Side-chain swaps in an antibody Fv against a glycosyltransferase

The target is a glycosyltransferase from Flavobacterium psychrophilum: LGDGYKRQAYGRIDDEVKNYSLLIDAYSFSELPKNNIFLYILGDGKDLKKLKDKVVKLKLSDKVKFCDKQVNPFPYVKQAICTVLTSKFEGFPRVVIESLALNTPVISVNCKSGPEEIIINKKNGLLVDNNNIELLSEAMNKMVLDHDLYSLCKKYAKDSIEYLSLENISKEWNKLLES

The starting Fv, numbered sequentially along each chain: VH: EVQLQQSGPELVKPGASVKMSCKASGYNFTDFIMHWVKQKPGQGLEWIGYIDLGRGNAKYNEKFKGKATLTSDKSSSTAYMELSSLTSEDSAVYYCARLFNYDYWGQGTLVTVSA VL: DIVMTQSPATLSVTPGDRVSLSCRASQSISKFVHWYRQKSHESPRLLIKYASTLQSGIPSRFSGSGSGSDFTLSINSVEPEDVGVYYCQNTQSDPFTFGSGTKLEIK

Computed backbone of the complex, before any changes:
Amino acid sequence: LGDGYKRQAYGRIDDEVKNYSLLIDAYSFSELPKNNIFLYILGDGKDLKKLKDKVVKLKLSDKVKFCDKQVNPFPYVKQAICTVLTSKFEGFPRVVIESLALNTPVISVNCKSGPEEIIINKKNGLLVDNNNIELLSEAMNKMVLDHDLYSLCKKYAKDSIEYLSLENISKEWNKLLES
Amino acid sequence: EVQLQQSGPELVKPGASVKMSCKASGYNFTDFIMHWVKQKPGQGLEWIGYIDLGRGNAKYNEKFKGKATLTSDKSSSTAYMELSSLTSEDSAVYYCARLFNYDYWGQGTLVTVSA
Amino acid sequence: DIVMTQSPATLSVTPGDRVSLSCRASQSISKFVHWYRQKSHESPRLLIKYASTLQSGIPSRFSGSGSGSDFTLSINSVEPEDVGVYYCQNTQSDPFTFGSGTKLEIK
């Protein structure tokens, strides 16, 4: 259908195969496949074949797409309903800031000195207490099925990082969020 | 196939504690959470809390904080709930369950608190 | 806490009747309500998730509707096996509270 076509969730994960598997499992258990919302995954780790095989076993080959690491992610993020992070947040605010700058809300697993420094739960994204399949699936469902939440998150995504500079103000903003 | 097998009925005296079990099979125990639900005889369902089976941390309905304690054992794929300082108000059937996108319930554990 | 209010408390019907069961949340929960049926001496069974999505294996005579704070479970032609107590549940945020239930009886 034209109006529902190409709605997407974008996954960004590190090289660990477990984090990719968590993202795929959470997607498969969510309502997103039934609502024709595709999952685009940026990554090229050595276990990519295992992940593609997992997608086939789950019968999701038509819903889950793998993007080469060297592909420019911004068009995919811009078109996405949300960006989903399943990796440990190892001082990786760039991915979150880039997504928010493109007006795309972020779902992330919360951890110490990580996503909560930039993600304001239910304002520019969703924070999930654990990297647990059921909790992550439910966050995906909320972003897709709660139209008011999505609209709010999309509206505030770019504004929520507006006071950050590319270099210096970004450091001061991060310190303020950490306190 | 997914199964949740709960421990048998308990007849206990006021003031005592009881610990019941919920053994899971047919899935990867640590990937999910386990909910616990109370149902007094002839009454409705009351959400107690859940435990994250991978991390072992629990989240409680405020009404049950101090009454219920949720734990788990990964090696036996078993979730536990302990009820303390029992009163007649604790007489109920207690279910473990996987909720949200799933519909797996244990068969229930009947607890009867009687002097 | 979100209070889930169900009505009526009891509904007595004849097989073949169309029935509607009401569930109202004390605040908006969007579509985050699940419906269950519990037959006597059994565990609850999920019927509808996210207000309107029919659970696999549930007969198509069951449907759900609503969004925000007012939700309805409908059975377009009641069967004798539908006897039981029907519960709605808030699934938006903890505590994941249940309604008090609607008992469906056959006359």

Every structure and binding outcome here is computed, not measured.

Q: Heavy Asp31 and Phe32 both touch target Ile133, and the ring also meets target Phe29 and Glu134. How does heavy Asp31Gly/Phe32Val affect binding?

A: Predicted binding is about unchanged, so the starting design remains the template, the best so far on which each step builds. Both smaller residues only graze the target, and the contacts do not explain why this is tolerated.

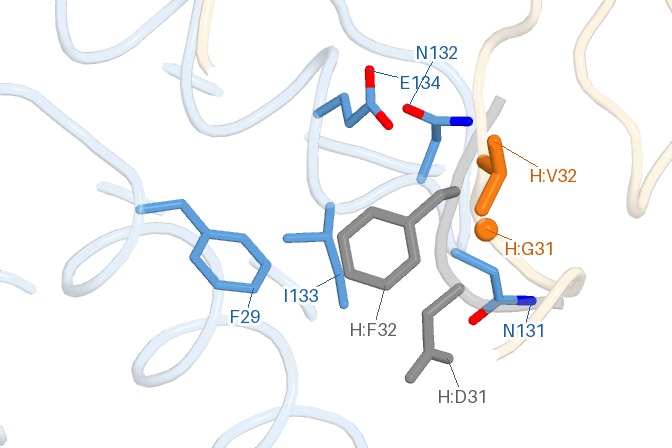
Heavy Asp31Gly/Phe32Val near target Phe29, Ile133 and Glu134, with old side chains gray, new ones orange and target residues blue. Each close-up shows one of several predicted models, with close polar atoms joined by dashes; the text follows the consensus of the predictions, so the two can differ.

Q: Heavy Arg55 hydrogen-bonds to target Asp129's backbone and to Asn130, which heavy Asn57 brushes. Should we expect heavy Arg55Met/Asn57Asp to improve the binder?

A: No, expect a decline. Methionine rests against target Asn130 and aspartate hydrogen-bonds to it, but arginine's bonds disappear. A more negative loop may suit target Asp129 poorly.

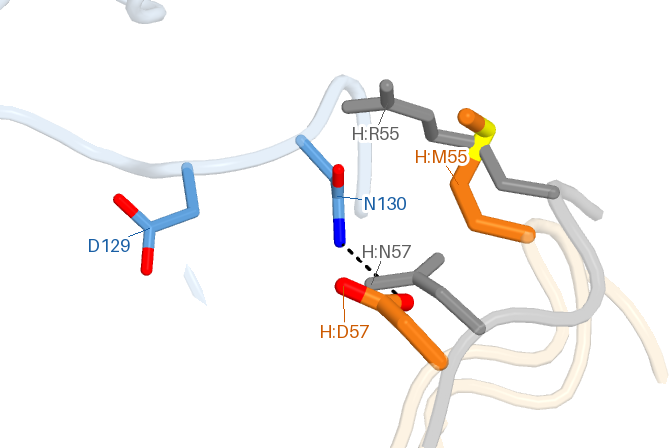
Heavy Arg55Met/Asn57Asp beside target Asp129 and Asn130.

Q: Heavy Asp52 hydrogen-bonds to target Asn130, and light Thr91 grazes target Glu138. Would heavy Asp52Glu/light Thr91Glu bind more tightly or more loosely than the template?

A: More loosely, by prediction. Heavy Glu52 keeps the bond, but light Glu91 sits near target Glu138, which loses its contacts with light Tyr50. Repulsion between the acids is a plausible cause.

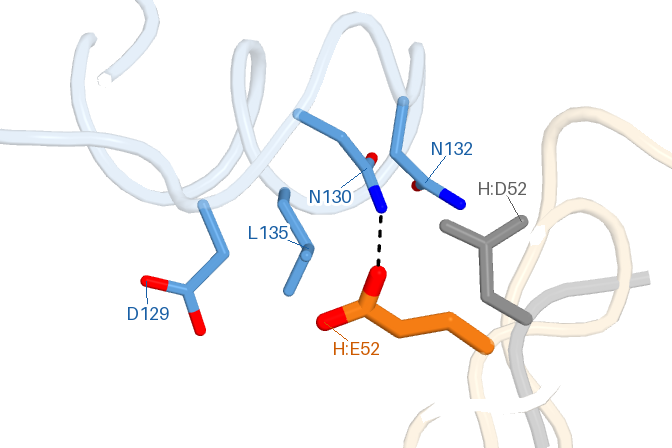
Heavy Asp52Glu near target Asp129, Asn130 and Leu135.

Q: Heavy Asp31 bonds backbone to backbone with target Ile133, while heavy Arg55 holds target Asp129 and Asn130. Would heavy Asp31Asn/Arg55Lys be a stronger or weaker candidate?

A: Neither; it is modelled as equivalent. Asparagine keeps the backbone bond, while lysine only brushes target Asp129, suggesting that arginine's hydrogen bonds are dispensable.

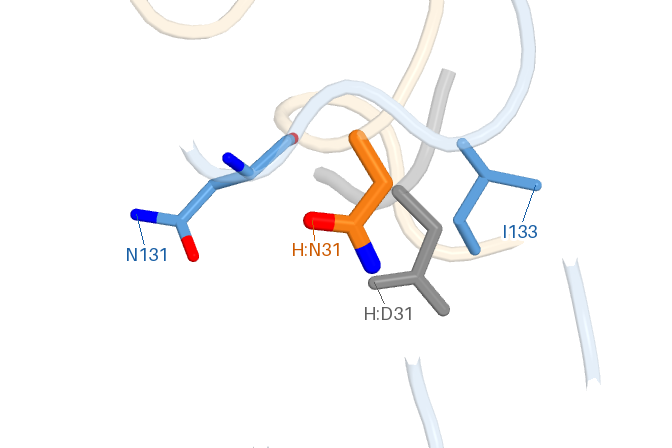
Heavy Asp31Asn beside target Asn131 and Ile133.

Q: Heavy Asp31 lies against target Ile133, and light Lys31 just reaches target Leu145. What is the outcome of heavy Asp31Glu/light Lys31Pro?

A: Impaired binding is predicted. Proline settles against target Leu145, but glutamate approaches target Asp25, and a few contacts elsewhere vanish. Charge repulsion or a stiffened light loop could be responsible.

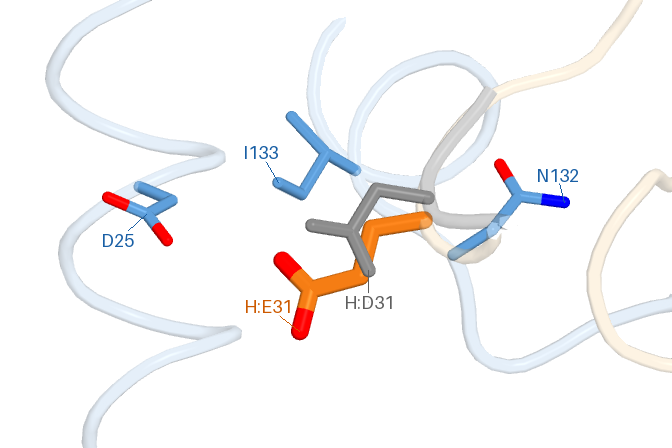
Heavy Asp31Glu with target Asp25, Asn132 and Ile133.

Q: Heavy Phe32 touches target Phe29, Ile133 and Glu134; light Tyr50 hydrogen-bonds to target Glu138 and Asn141. If we introduce heavy Phe32Tyr/light Tyr50Trp, should binding improve?

A: No, expect a large decline. The Fv cannot be placed reliably, so its contacts are unknown. Tryptophan is bulkier and lacks tyrosine's hydroxyl, which may matter, but neither swap is tested alone.

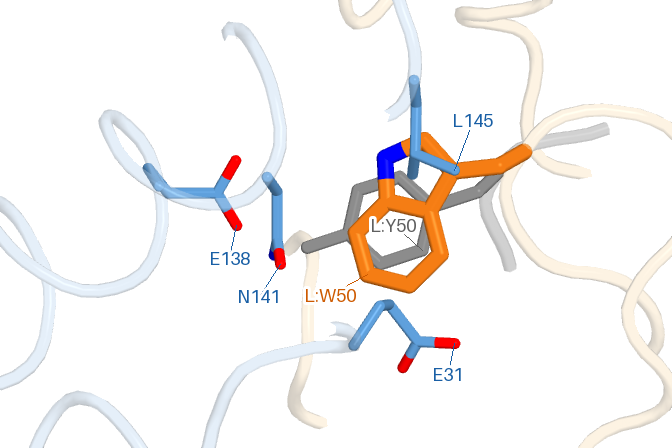
Light Tyr50Trp with target Glu31, Glu138, Asn141 and Leu145.

Q: Heavy Ile33 lies on target Glu134 and Leu135, and heavy Arg55 bonds to target Asp129 and Asn130. Does heavy Ile33Leu/Arg55Lys tighten or loosen binding?

A: It tightens predicted binding and becomes the template. Leucine keeps isoleucine's contacts, and lysine bonds to target Asp129's backbone. Lysine brought no gain in its earlier pairing, so a better leucine fit is possible, though the contacts show no clear cause.

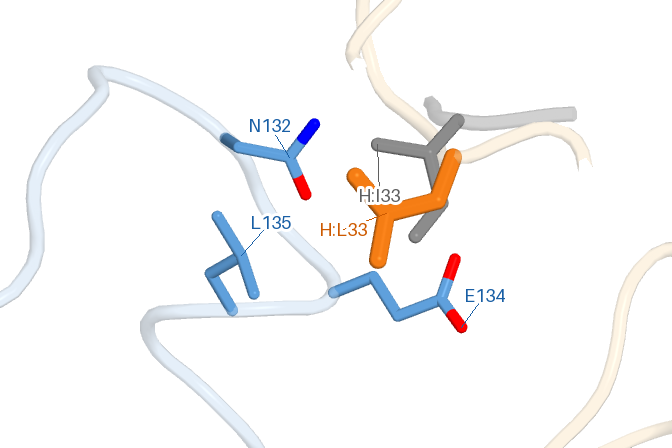
Heavy Ile33Leu near target Asn132, Glu134 and Leu135.

Q: Heavy Asp31 now bonds to target Asn132 and Ile133, and heavy Asn101 to target Phe29 and Asn141. Is heavy Asp31Gln/Asn101Pro a stronger or weaker candidate?

A: Stronger, as modelled, and both swaps carry forward. Glutamine keeps the backbone bond to target Ile133, and proline rests on target Phe29. Light Thr53 gains contacts with target Glu31 and Lys34, while light Lys49 loses its salt bridge. Proline may steady its loop against the aromatic ring, but its contribution is not isolated.

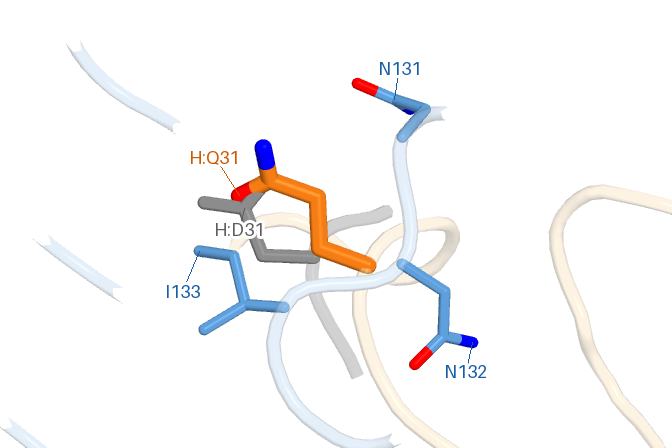
Heavy Asp31Gln beside target Asn131, Asn132 and Ile133.

Q: Heavy Asp52 now bonds to target Asn132 close to target Asp129, heavy Leu53 has no lasting contact, and light Ser30 skims target Leu145 to His147. How does heavy Asp52Asn/heavy Leu53Pro/light Ser30Asn fare?

A: Predicted binding improves, making this the template. Heavy Asn52 and Asn57 hydrogen-bond to target Asp129, and heavy Lys55 forms a salt bridge with it. Light Asn30 bonds to target Asp146, while heavy Pro53 makes no steady contact. Replacing a repelling acid with a hydrogen-bond donor probably helps, though any of the swaps may contribute.

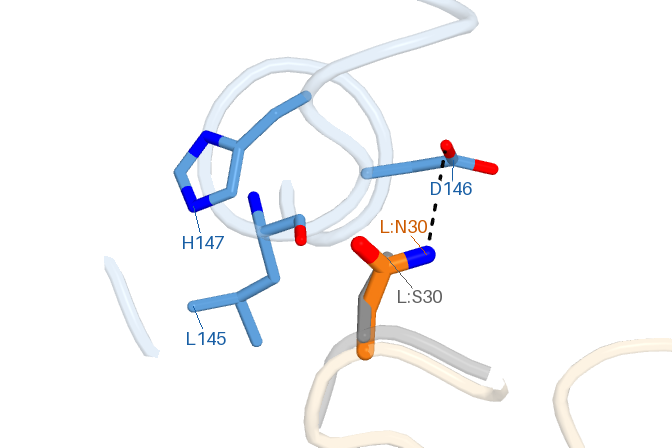
Light Ser30Asn near target Leu145, Asp146 and His147.

Q: Heavy Gln31 holds target Ile133, and heavy Lys55 pairs with target Asp129. Should heavy Gln31Ala/Lys55His improve the binder?

A: No, expect no meaningful change. Alanine retains the backbone bond, which needs no long side chain. Histidine hydrogen-bonds to target Asp129, perhaps offsetting the lost salt bridge and heavy Asn57 bond.

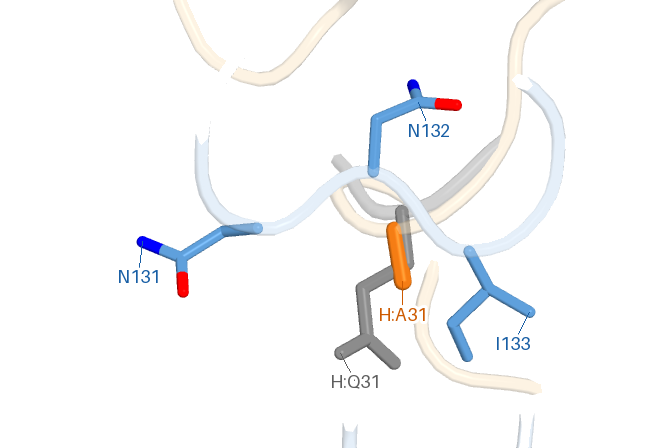
Heavy Gln31Ala beside target Asn131, Asn132 and Ile133.

Q: Heavy Gln31 meets target Ile133, light Asn30 meets target Leu145 and Asp146, and light Val33 has no steady partner. Would heavy Gln31Asn/light Asn30Ser/light Val33Ala bind more tightly or more loosely?

A: Neither; it is predicted to bind about as well. Heavy Asn31 adds a bond to target Asn131's backbone. Serine loses packing but still bonds to target Asp146, which may suffice.

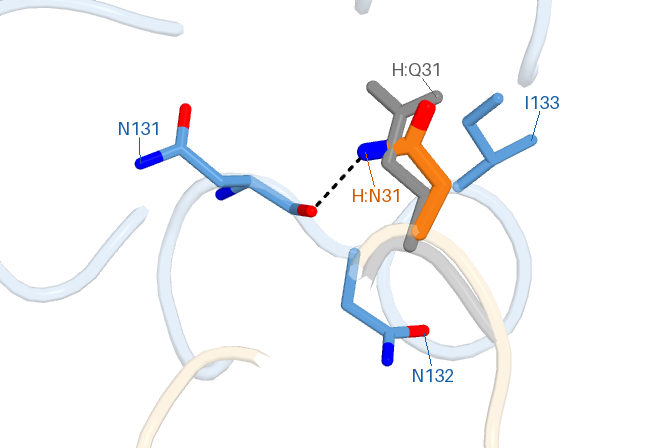
Heavy Gln31Asn near target Asn131, Asn132 and Ile133.

Q: Heavy His35 hydrogen-bonds to target Glu134, and heavy Tyr50 brushes target Leu135. Would heavy His35Asp/Tyr50Ile be stronger or weaker?

A: Neither, by prediction. Aspartate trades the bond for a like charge near target Glu134, and isoleucine makes no stable contact. The contacts leave this tolerance unexplained.

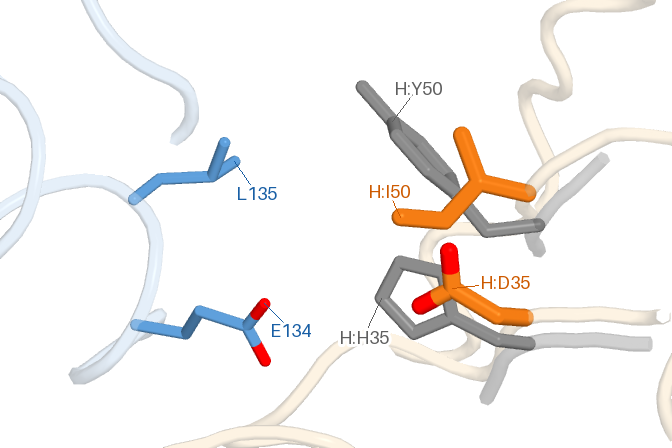
Heavy His35Asp/Tyr50Ile with target Glu134 and Leu135.

Q: Heavy Leu33 rests on target Glu134 and Leu135, with heavy Tyr50 grazing the latter. What does heavy Leu33Phe/Tyr50Phe do to binding?

A: It impairs modelled binding. Heavy Phe33 keeps leucine's contacts, but heavy Asn57 loses its bond to target Asp129, and light Asn30 its packing against target Asp146. As heavy position 50 tolerated isoleucine, the bulkier residue at 33 may be shifting the fit.

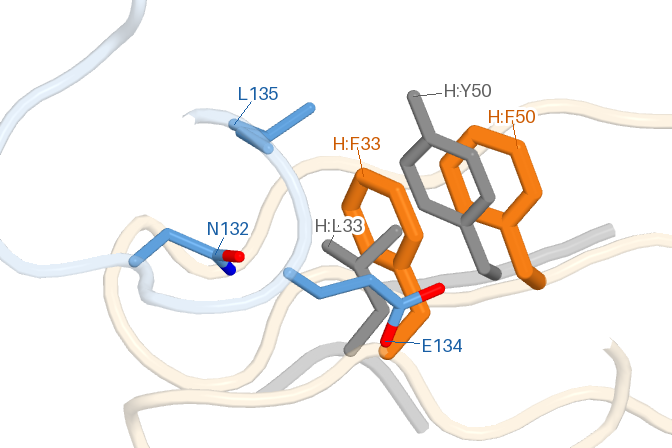
Heavy Leu33Phe/Tyr50Phe near target Asn132, Glu134 and Leu135.

Q: Heavy Phe32 and Leu33 cover target Ile133 to Leu135, and heavy Phe100 lies against target Phe29, Glu134 and Ser137. Should we expect a gain from heavy Phe32Thr/Leu33Gly/Phe100Asp?

A: No, expect a decline. All three positions lose their packing, heavy Pro101 leaves target Phe29, and aspartate lands near target Glu138. Lost nonpolar contact and repulsion probably combine.

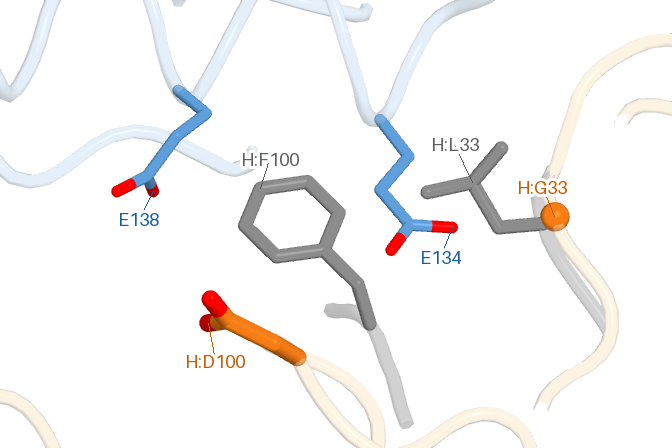
Heavy Leu33Gly/Phe100Asp near target Glu134 and Glu138, with the old binder laid onto the new pose.

Q: Heavy Gln31 touches target Ile133, light Thr53 touches target Glu31 and Lys34, and light Pro95 has no consistent contact. Would heavy Gln31Asn/light Thr53Ser/light Pro95Thr bind more tightly or more loosely?

A: About equally, as computed. Asparagine again bonds to target Asn131. Serine gives up packing but preserves the hydrogen bond to target Glu31, so the hydroxyl may be enough.

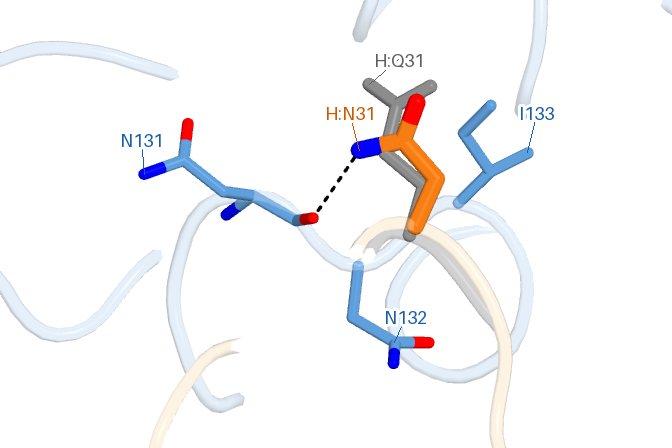
Heavy Gln31Asn beside target Asn131, Asn132 and Ile133.

Q: Heavy Phe32 rests on target Ile133, and light Asn30 bonds to target Asp146. Would heavy Phe32Leu/light Asn30Arg make a stronger or weaker candidate?

A: Weaker, the prediction suggests. Arginine forms salt bridges with target Asp146 and Asp148, and leucine touches target Ile133 and Glu134. However, heavy Phe100 and Pro101 leave target Phe29 as heavy Leu99 moves in, a rearrangement that may cost more than the bridges return.

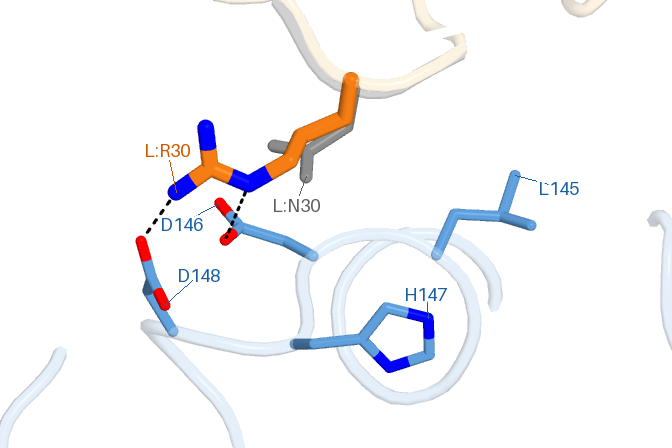
Light Asn30Arg near target Leu145, Asp146 and Asp148.

The best design carries heavy Asp31Gln/Ile33Leu/Asp52Asn/Leu53Pro/Arg55Lys/Asn101Pro and light Ser30Asn. It has a confidently modelled interface and is predicted to bind far better than the start: VH: EVQLQQSGPELVKPGASVKMSCKASGYNFTQFLMHWVKQKPGQGLEWIGYINPGKGNAKYNEKFKGKATLTSDKSSSTAYMELSSLTSEDSAVYYCARLFPYDYWGQGTLVTVSA VL: DIVMTQSPATLSVTPGDRVSLSCRASQSINKFVHWYRQKSHESPRLLIKYASTLQSGIPSRFSGSGSGSDFTLSINSVEPEDVGVYYCQNTQSDPFTFGSGTKLEIK

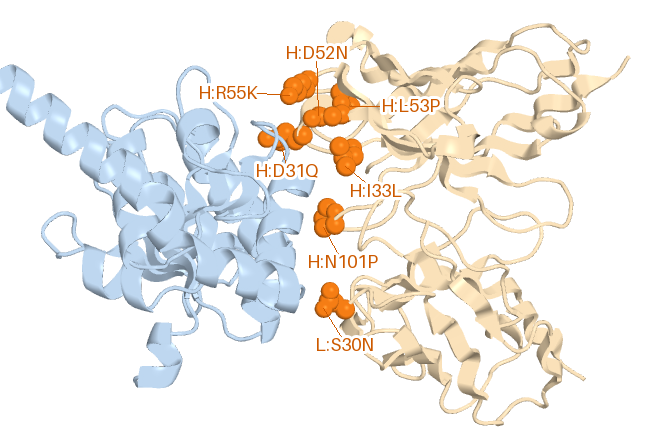
The final complex, target pale blue and binder pale orange, with side chains that differ from the start as orange spheres.

The predictions favor nonpolar packing around target Phe29 and Ile133 to Leu135, supplied by heavy Leu33, Phe100 and Pro101. They favor hydrogen-bond donors facing the target's acids: heavy Asn52, Lys55 and Asn57 at Asp129, light Asn30 or serine at Asp146, and a small hydroxyl residue at light 53 for Glu31. Light Tyr50 and Phe32 lay aromatic rings along the target helix bearing Asn141 and Leu145. Heavy position 31 bonds through its backbone and accepts several neutral residues.

They generally disfavor adding acids near target Asp25, Asp129 or Glu138. Designs with phenylalanine or glycine at heavy 33, or arginine at light 30, also fare worse, and heavy Tyr32 with light Trp50 is the combination most clearly to avoid. Because every step combines swaps, each single-position preference remains an inference.